# Editing an antibody Fv against a 5'-deoxynucleotidase

Target, a 5'-deoxynucleotidase from Eubacteriales: MPMVTTQAQGILSFIQQAESLKKHLRTAWSSDGRHESIAEHTWRMSLLAMCLLPYEQELNPAKVLKICLIHDLGEACEGDVSAILSEDKDNKAIREKVCLDQLLQSLEPQLRGEFLSLWQEYNEGHSAEAKFVRGVDKLETLIQHNQGLNPVNLDFAFNLEYGSEWTSRSETLSVLRTLIDNETSENAKKDKLKADADGHTTPNHAQNTP

Starting Fv, with VH and VL each numbered sequentially: VH: EVQLVESGGGLVQPGGSLRLSCAASEFPLGSFDISWVRQAPGKGLEWVSVIYHAGRTYYADSVKGRFTISRDNSKNTLYLQMNSLRAEDTGVYYCARQLYYNGNYWGQGTLVTVSS VL: DIQMTQSPSSLSASVGDRVTITCQASQDISNDLNWYQQKPGKAPKLLIFDASNLKTGVPSRFSASGSGTDFTFTISSLQPEDIATYYCHQQKRKPWTFGQGTRLEIK

Predicted structure:
């Protein structure tokens, strides 16, 4: 069906609002110390998923990639509020749903319904694709924490257990997780040696969760 | 092919000890959570112990303090050291990699019989 | 520990019959429920994961459903090769516990 002007205006409005994901920063840093945006994380985890999908023959690859792109849209309004600082995960999901509804309202109902359904599938975490995306999300975060020029109190020992409930569920994710954990362990050793030399530095778990 | 092969089962008297081995082939055992699961004759499956890929271990209450799970990644082998054996420990012992939809593998089992 | 209660403990049916086995968890396990088949003298074989998804290669006569605490496993048309014991298995929280099993026989 050809696209009419009002449909194009709705898409343009949606895309303009999605710019906020490029501006909202995560608790992750590049190797030169720059704060990572939500959009950068989303791009690289989608790329990681694409590399892993040939080894995941039972998954729908288009659905996996769509969920990767969609899953953080609810952060467009408030950004990535640390889950450790929030006492209620259900309230986080409600705020993200409200944000998502506002963001999607300029899209035609069918497209709005599809994006909402993908976000809900991720949020519920029941499908094989949603569980896989949760695992990929955790791996990308751990990779970035290992590469980054991080704050002095980033807790690498905490990262050895972070997200393991998602990454331990498949052979593909488990093999990659082991390589990542080897680097995490080396970083934890370095932090312990620095803390012993500099006195007592309290680990900050809030910086380990995006 | 991915395989798990148990060995070391046999006949042992109550109070005795036995060490089971599980040799893994075609995958690095240290990358995965690996379990021991047992089955008494004519009975159901019972989880015994797990070692996480990061090394943490857990035990069923019925074996806690008597059994020790360990691994040697250089030999790609999992172990279950069973001490102070009781008649109710009799059964087939499986090692298992119980992943999600891909990579669920079980060994053939090894029989442990505890009787005087 | 999460307790898994299967019903019935044994079942006898004719070839072609529809067979239903239920499993109840002592607490919410979402959809993290697997179904295993174990033939005599063999190791258990995974048939269904995430409460409802058939593993590749499992015949379409097998199906399952459920979420939360109540789960159902169905064989739509029983075949002679389906003689086995069937187990539900929760994978939500370690230790990953099994139901007591349902022994299925053909009349």
């Amino acid at each position: 069906m050809p696209m009419v002007t009002t449909q194009a205006q709705g898409i343009l409005s949606f895309i303009q609002q999605a710019e906020s994901l490029k501006k909202h920063l995560r608790t992750a840093w590049s190797s030169d110390g720059r704060h990572e945006s939500i959009a950068e994380h989303t791009w690289r985890m989608s790329l990681l998923a694409m590399c892993l999908l040939p080894y995941e023959q039972e998954l729908n690859p288009a659905k996996v990639l769509k969920i990767c792109l969609i899953h953080d849209l609810g952060e467009a309004c408030e950004g990535d509020v640390s889950a450790i600082l929030s006492e209620d995960k259900d309230n986080k999901a409600i705020r993200e749903k409200v944000c998502l509804d506002q963001l999607l309202q300029s899209l035609e109902p069918q497209l709005r319904g599809e994006f909402l359904s993908l976000w809900q599938e991720y949020n519920e975490g029941h499908s094989a694709e949603a569980k896989f995306v949760r695992g990929v999300d955790k791996l990308e975060t751990l990779i970035q924490h290992n590469q980054g020029l991080n704050p002095v109190n980033l807790d690498f020992a905490f990262n050895l257990e972070y997200g393991s409930e998602w990454t331990s569920r498949s052979e593909t994710l488990s093999v990659l997780r082991t390589l990542i954990d080897n680097e995490t362990s080396e970083n934890a050793k370095k932090d312990k040696l620095k803390a012993d030399a500099d006195g007592h530095t309290t680990p900050n778990h809030a910086q380990n969760t995006p | 092919e991915v395989q798990l092969v148990e060995s070391g089962g046999g006949l042992v008297q109550p109070g005795g000890s036995l060490r089971l081995s599980c040799a893994a082939s075609e995958f690095p055992l240290g990358s995965f959570d690996i379990s021991w699961v047992r089955q008494a004759p004519g009975k159901g499956l019972e989880w015994v112990s797990v070692i996480y890929h990061a090394g943490r271990t857990y035990y069923a209450d019925s074996v806690k303090g008597r059994f020790t799970i360990s691994r040697d990644n250089s030999k790609n082998t999992l172990y279950l050291q069973m001490n102070s054996l009781r008649a109710e420990d009799t059964g087939v012992y499986y090692c298992a990699r119980q992943l999600y939809y891909n990579g669920n593998y079980w060994g053939q089992g090894t029989l442990v019989t505890v009787s005087s | 520990d999460i307790q898994m209660t299967q019903s019935p403990s044994s079942l006898s049916a004719s070839v072609g019959d529809r067979v239903t086995i239920t499993c109840q968890a002592s607490q919410d396990i979402s959809n993290d429920l697997n179904w295993y088949q174990q033939k005599p003298g063999k190791a258990p074989k995974l048939l269904i994961f995430d409460a409802s998804n058939l593993k590749t290669g499992v015949p379409s006569r097998f199906s399952a459903s459920g979420s939360g605490t109540d789960f159902t496993f169905t064989i739509s048309s029983l075949q002679p090769e389906d003689i086995a014991t069937y187990y539900c298995h929760q994978q939500k929280r370690k230790p990953w516990t099994f139901g007591q099993g349902t022994r299925l026989e053909i009349k």

None of these binders was made or assayed; all structures and binding effects are predictions.

## Mutant 1

With VH Tyr101→Arg (CDR-H3) and VL Ser30→Asp (CDR-L1), predicted affinity is higher. Arg101 turns a hydrogen bond to target Glu56 into a salt bridge, though it gives up packing on Glu58. Asp30 loses serine's hydrogen bond to target His126. The new charge pair may outweigh these losses, and both edits enter the running best.

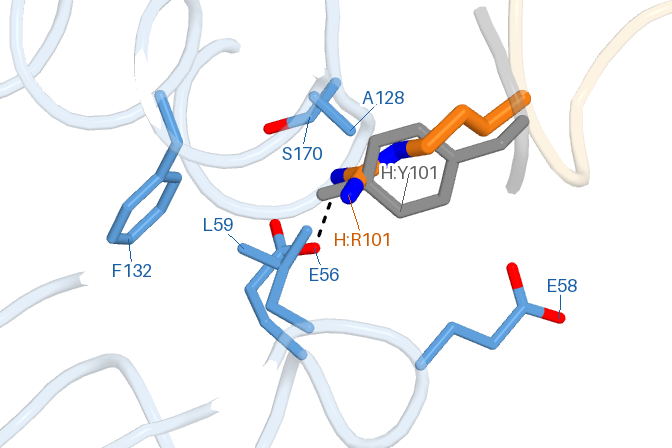
VH Tyr101→Arg near target Glu56, Glu58 and Leu59, with the old side chain gray, the new one orange and target residues blue. The close-ups each come from a single predicted structure, whose polar contacts are dashed; the text counts only contacts that most of the models share.

## Mutant 2

VH Ala54→Arg (CDR-H2) with VL Asp32→Glu (CDR-L1) is predicted to bind worse. Arg54 reaches target Leu160, and Glu32 preserves the salt bridges to target Lys131 and Arg169. However, VH His53 lets go of target Arg177 and Asp181, which may account for the decline.

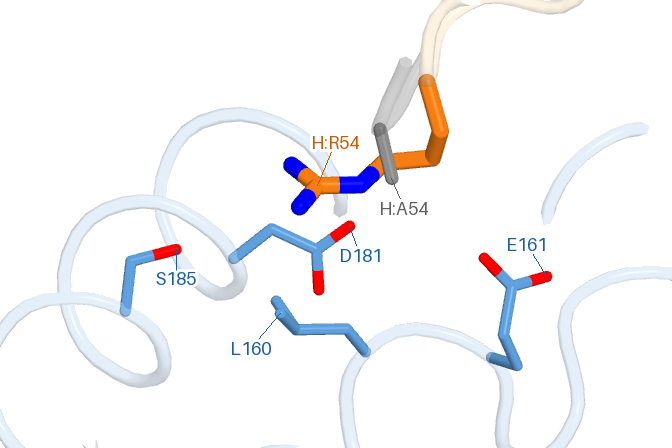
VH Ala54→Arg near target Leu160, Glu161 and Asp181.

## Mutant 3

Pairing VH Ala54→Arg with VH Arg101→Tyr comes out far behind in the prediction. Arg54 packs on target Leu160 and pairs with Glu161, but VH His53 again loses its partners. Tyr101 trades the salt bridge to target Glu56 for a hydrogen bond and broader packing. These exchanges do not readily explain so large a drop.

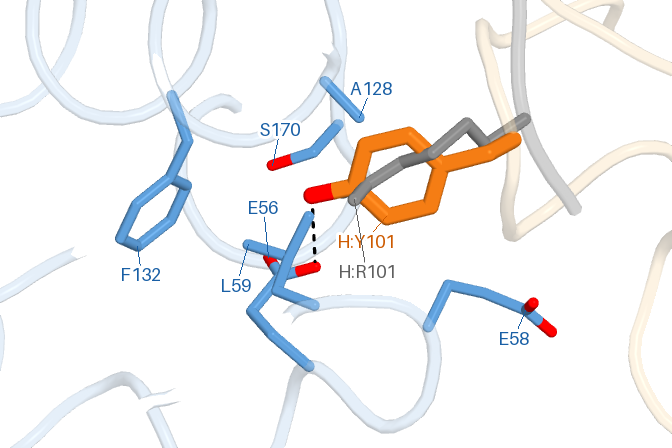
VH Arg101→Tyr near target Glu56, Glu58, Leu59 and Ala128.

## Mutant 4

VH Ser31→Thr and Asp33→Gln (CDR-H1), together with VH His53→Gln and Ala54→Arg (CDR-H2), are predicted to bind better. Thr31 exchanges a hydrogen bond to target Thr178 for packing on Val175, which suits its extra methyl group. The longer Gln33 hydrogen-bonds to target Ser168, and Arg54 rests on Leu160, while Gln53 gives up histidine's contacts. VH Tyr100 also gains a backbone hydrogen bond to target Arg169. All four edits are kept, with no way to divide the credit.

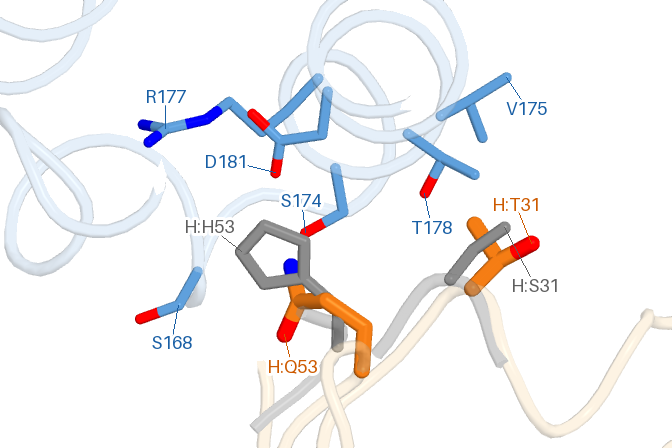
VH His53→Gln and Ser31→Thr near target Val175, Arg177, Thr178 and Asp181.

## Mutant 5

Predicted affinity is much lower with VH Phe32→Tyr (CDR-H1) and Leu99→Ile (CDR-H3). Tyr32 keeps the ring's packing on target Glu171, Ser174 and Val175. Ile99 shifts from target Arg169 to Ser170, and VH Tyr100 loses its backbone bond to Arg169. Branching closer to the backbone may unsettle this loop, although the added hydroxyl could also matter.

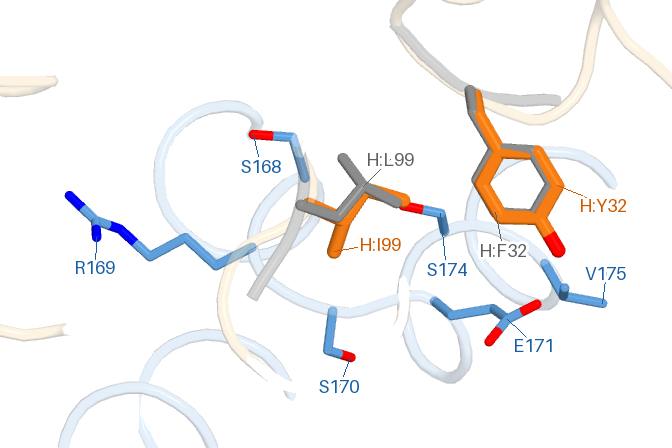
VH Phe32→Tyr and Leu99→Ile near target Arg169, Ser170, Glu171 and Val175.

## Mutant 6

VH Tyr52→Gln (CDR-H2) and Tyr100→Asn (CDR-H3), plus VL Asp30→His and Asn31→Phe (CDR-L1), make a mutant less likely to bind, by the model. Asn100 leaves target Arg169 for the backbone of Ser168 and Ser170. Phe31 still lies against target His126 but cannot make asparagine's hydrogen bonds to that residue's backbone and to Lys131, a plausible cost. Gln52 and His30 find no lasting partner.

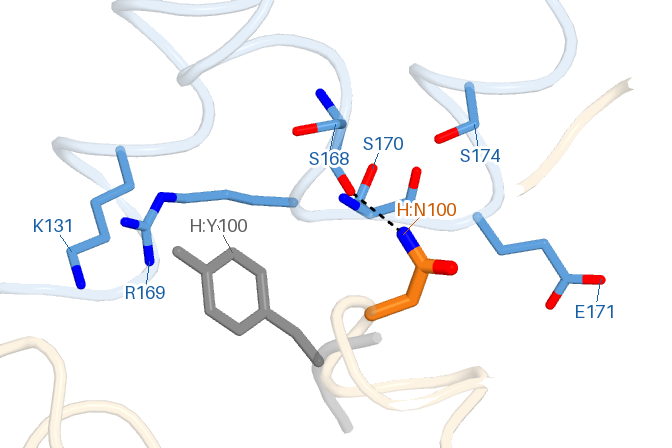
VH Tyr100→Asn near target Ser168, Arg169 and Ser170.

## Mutant 7

VH Phe32→Glu, Tyr52→Trp and Tyr100→Arg, with VL Asn34→Tyr (CDR-L1), fall far behind in the prediction. The model cannot place this mutant reliably. Charge repulsion is a possible cause, since an acid replaces the ring on target Glu171 and a base replaces the ring on target Arg169.

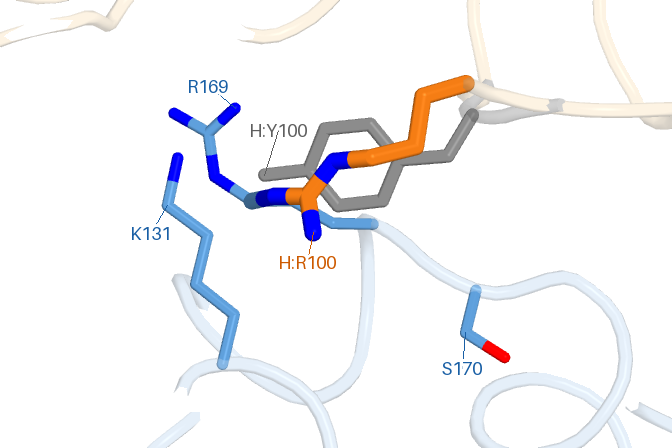
VH Tyr100→Arg near target Lys131, Arg169 and Ser170.

## Mutant 8

For VH Arg54→Tyr and Leu99→Val with VL Asp32→Glu and Thr56→Gly (CDR-L2), predicted affinity is lower. Tyr54 adds hydrogen bonds to the backbone of target Asp181 and Asn182, and Glu32 holds its salt bridges. The losses seem to count for more: the shorter Val99 leaves target Arg169 and Glu171, and Gly56 has no hydroxyl to offer target Glu58.

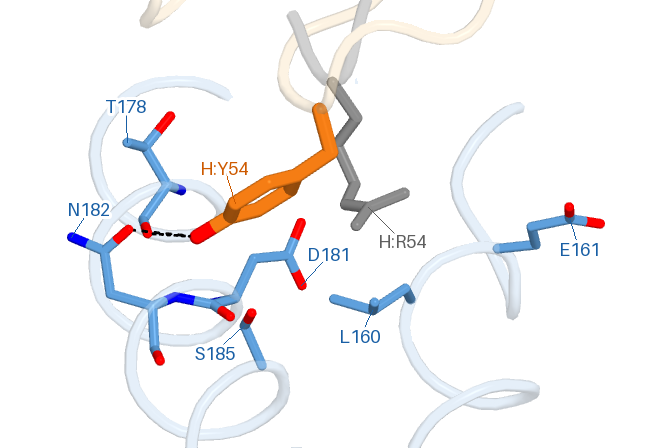
VH Arg54→Tyr near target Leu160, Asp181 and Asn182.

## Mutant 9

VL Asp30→Glu and Asp32→Met, both in CDR-L1, are predicted to bind worse. Glu30 only grazes target His126, where aspartate had come to pack. Neutral Met32 forfeits the salt bridges to target Lys131 and Arg169, probably the greater loss, as these two basic side chains invite an acid.

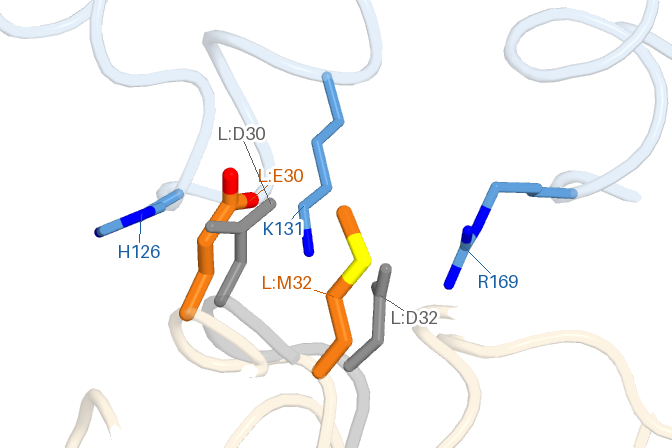
VL Asp32→Met and Asp30→Glu near target His126, Lys131 and Arg169.

## Mutant 10

Combining VH Gly103→His (CDR-H3) with VL Asp50→Gln (CDR-L2) leaves the Fv far less likely to bind, by the model. No dependable complex emerges. Glutamine lacks the charge that paired Asp50 with target Lys131, and histidine may crowd the spot where glycine lay near target Glu171.

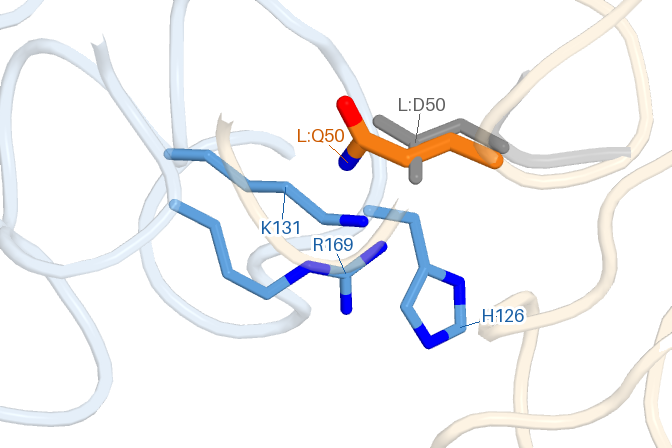
VL Asp50→Gln, laid onto the earlier design's pose, near target His126, Lys131 and Arg169.

## Mutant 11

VH Gln33→Glu with Tyr100→Lys comes out behind in the prediction. Glu33 loses glutamine's hold on target Ser168. Lys100 still packs on target Arg169, but the backbone hydrogen bond is gone and two positive charges now sit close together, which is probably unfavorable.

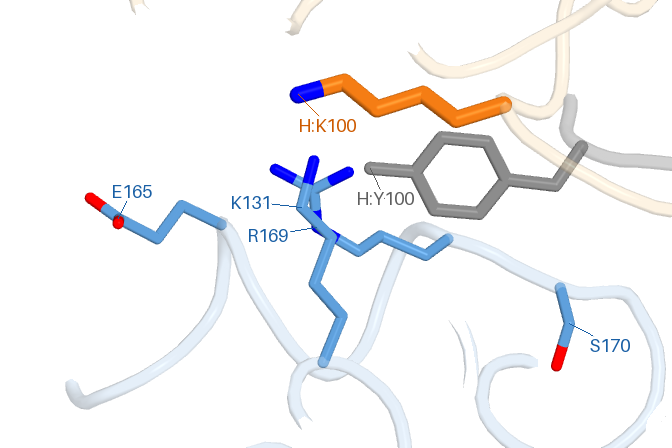
VH Tyr100→Lys near target Lys131, Glu165 and Arg169.

## Mutant 12

Predicted affinity is far lower after VH Gln53→Tyr, Arg54→Met and Gly103→Asn with VL Gln91→Asp (CDR-L3). Previously Arg54 packed on target Leu160 and Gln91 hydrogen-bonded to target Arg169; the new contacts are too uncertain to read. This second replacement of Gly103 hints that space there is tight, though neither was tried alone.

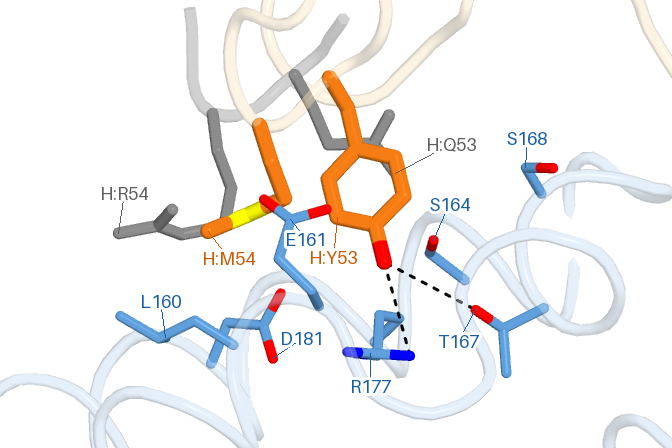
VH Gln53→Tyr and Arg54→Met near target Leu160, Glu161 and Arg177.

## Mutant 13

The mutant carrying VH Phe32→Glu and Arg54→His with VL Asp50→Ala and Thr56→Ile is predicted to bind much worse. Its placement is again unreliable. The edits remove the ring on target Glu171, the acid facing Lys131 and the hydroxyl bonded to Glu58, so several anchors may fail together.

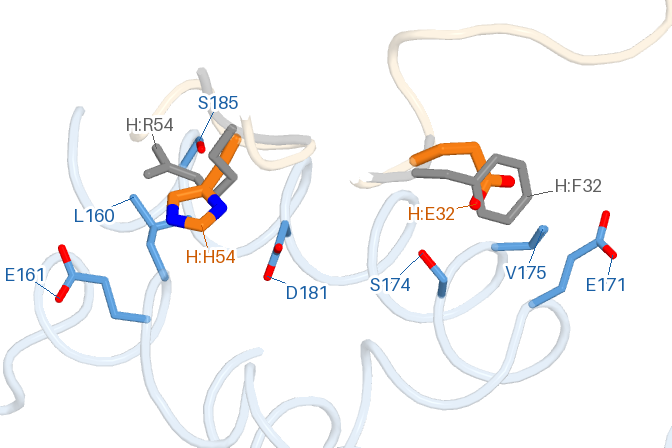
VH Phe32→Glu and Arg54→His near target Leu160, Glu161, Glu171 and Val175.

## Mutant 14

With VH Tyr100→Lys and VL Asp32→Glu, the Fv is less likely to bind, by the model. Glu32 retains both salt bridges, and this time Lys100 keeps the backbone bond to target Arg169. The like charges remain close, however, and VH Gln33 detaches from target Ser168; either could contribute.

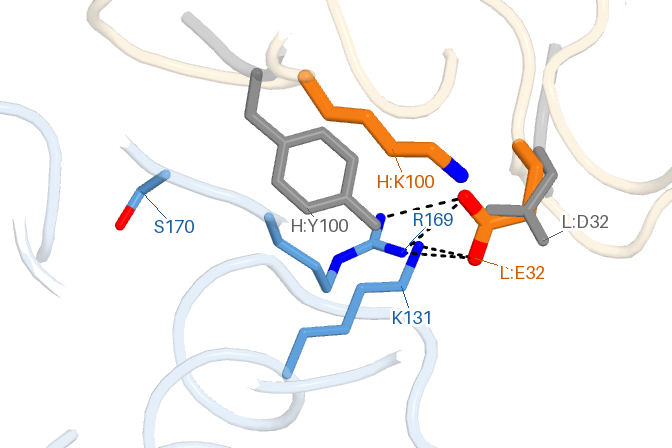
VH Tyr100→Lys and VL Asp32→Glu near target Lys131 and Arg169.

## Mutant 15

VH Tyr52→Ser, Leu99→Tyr and Tyr100→Phe, with VL Asp30→Ser, give lower predicted affinity. Tyr99 spreads over target Ser168 to Ser170 but leaves Glu171. Phe100 stays on target Arg169 without the backbone bond, and Ser52 loses tyrosine's faint touch on Ser168. Ser30 regains its hydrogen bond to target His126. This mixture points to no clear cause.

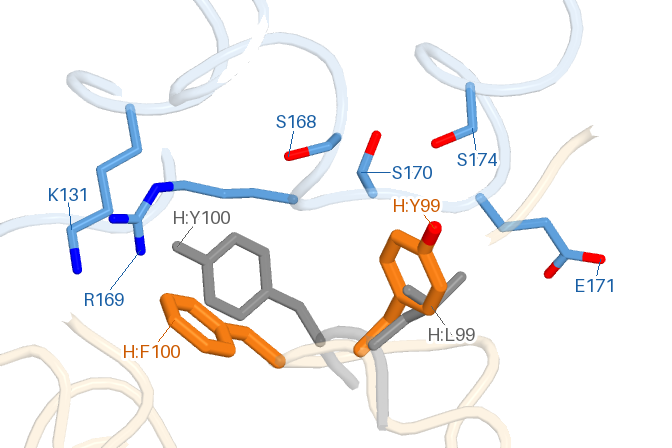
VH Leu99→Tyr and Tyr100→Phe near target Ser168, Arg169, Ser170 and Glu171.

## Mutant 16

VH Arg54→Leu and Arg56→Thr (CDR-H2), with VL Asn31→Leu and Thr56→Phe, end up far behind in the prediction. The model settles on no trustworthy arrangement. The new side chains cannot reproduce Arg56's salt bridge to target Glu161 or the hydrogen bonds from Asn31 to His126 and Lys131 and from Thr56 to Glu58, which may explain the result.

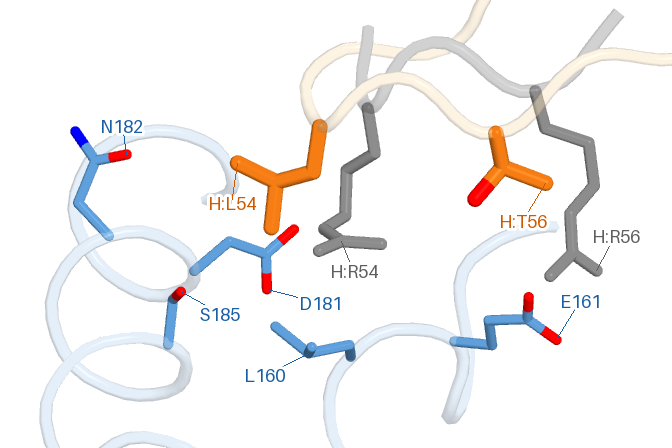
VH Arg54→Leu and Arg56→Thr near target Leu160, Glu161 and Asp181.

## Mutant 17

VH Gly30→Asn (CDR-H1) and Arg101→Tyr, with VL Asp30→Ile and Lys94→Tyr (CDR-L3), are predicted to bind better. Tyr101 replaces the salt bridge to target Glu56 with a hydrogen bond and extends its packing from Glu58 to Arg169 and Ser170. Neighboring VH Asn102 gains hydrogen bonds to target Glu56 and the Glu171 backbone, perhaps offsetting contacts lost by VH Leu99 and Tyr100. Ile30 packs on target His126 as aspartate did, while Asn30 and Tyr94 stay clear of the target.

All four edits are kept. Arg101→Tyr also appeared in mutant 3, so its value seems to depend on the accompanying residues.

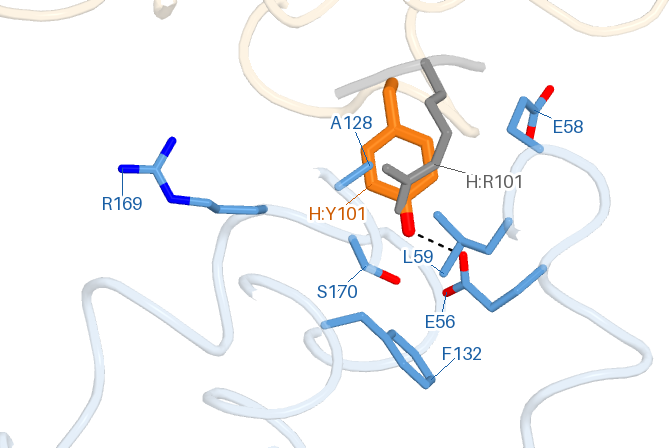
VH Arg101→Tyr near target Glu56, Glu58, Arg169 and Ser170.

## The final design

Mutant 17 is the best overall, with a confidently modelled interface and much higher predicted affinity than the start. It carries VH Asn30, Thr31, Gln33, Gln53 and Arg54 and VL Ile30 and Tyr94, while VH 101 is back to tyrosine.

Final sequence: VH: EVQLVESGGGLVQPGGSLRLSCAASEFPLNTFQISWVRQAPGKGLEWVSVIYQRGRTYYADSVKGRFTISRDNSKNTLYLQMNSLRAEDTGVYYCARQLYYNGNYWGQGTLVTVSS VL: DIQMTQSPSSLSASVGDRVTITCQASQDIINDLNWYQQKPGKAPKLLIFDASNLKTGVPSRFSASGSGTDFTFTISSLQPEDIATYYCHQQKRYPWTFGQGTRLEIK

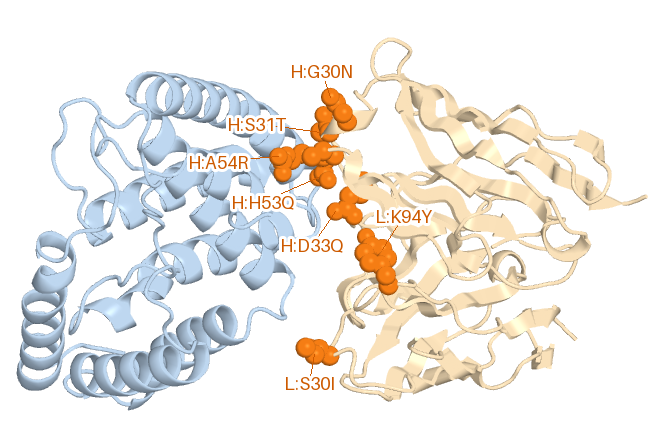
The final complex, with the target pale blue, the binder pale orange and side chains that differ from the start as orange spheres.

## What this target wants

Every mutant combines edits, so the preferences at single positions are inferences.

The predictions favor acids at VL 32 and 50, facing target Lys131 and, for VL 32, Arg169 too. Aspartate is the best-supported choice at both. Polar VL Asn31 bonds to target His126 and Lys131, while VL 30 accommodates a hydrophobic side chain against His126. Target Glu58 is met by VL Phe49, Lys55 and the hydroxyl of Thr56.

On VH, the predictions favor Leu99 and an uncharged Tyr100 along the target's Ser168–Ser170 loop, with Tyr101 and Asn102 hydrogen-bonding to Glu56; arginine can also serve at 101. Phe32 and Thr31 pack on the target helix bearing Glu171 and Val175. Basic side chains suit the nearby acids, with VH Arg97 pairing with target Glu171 and VH Arg54 with Glu161.

The predictions disfavor a positive charge at VH 100, an acid at VH 32, shorter or β-branched residues at VH 99, added bulk at VH 103, and removal of the VL acids or hydrogen-bonding side chains at 31 and 56.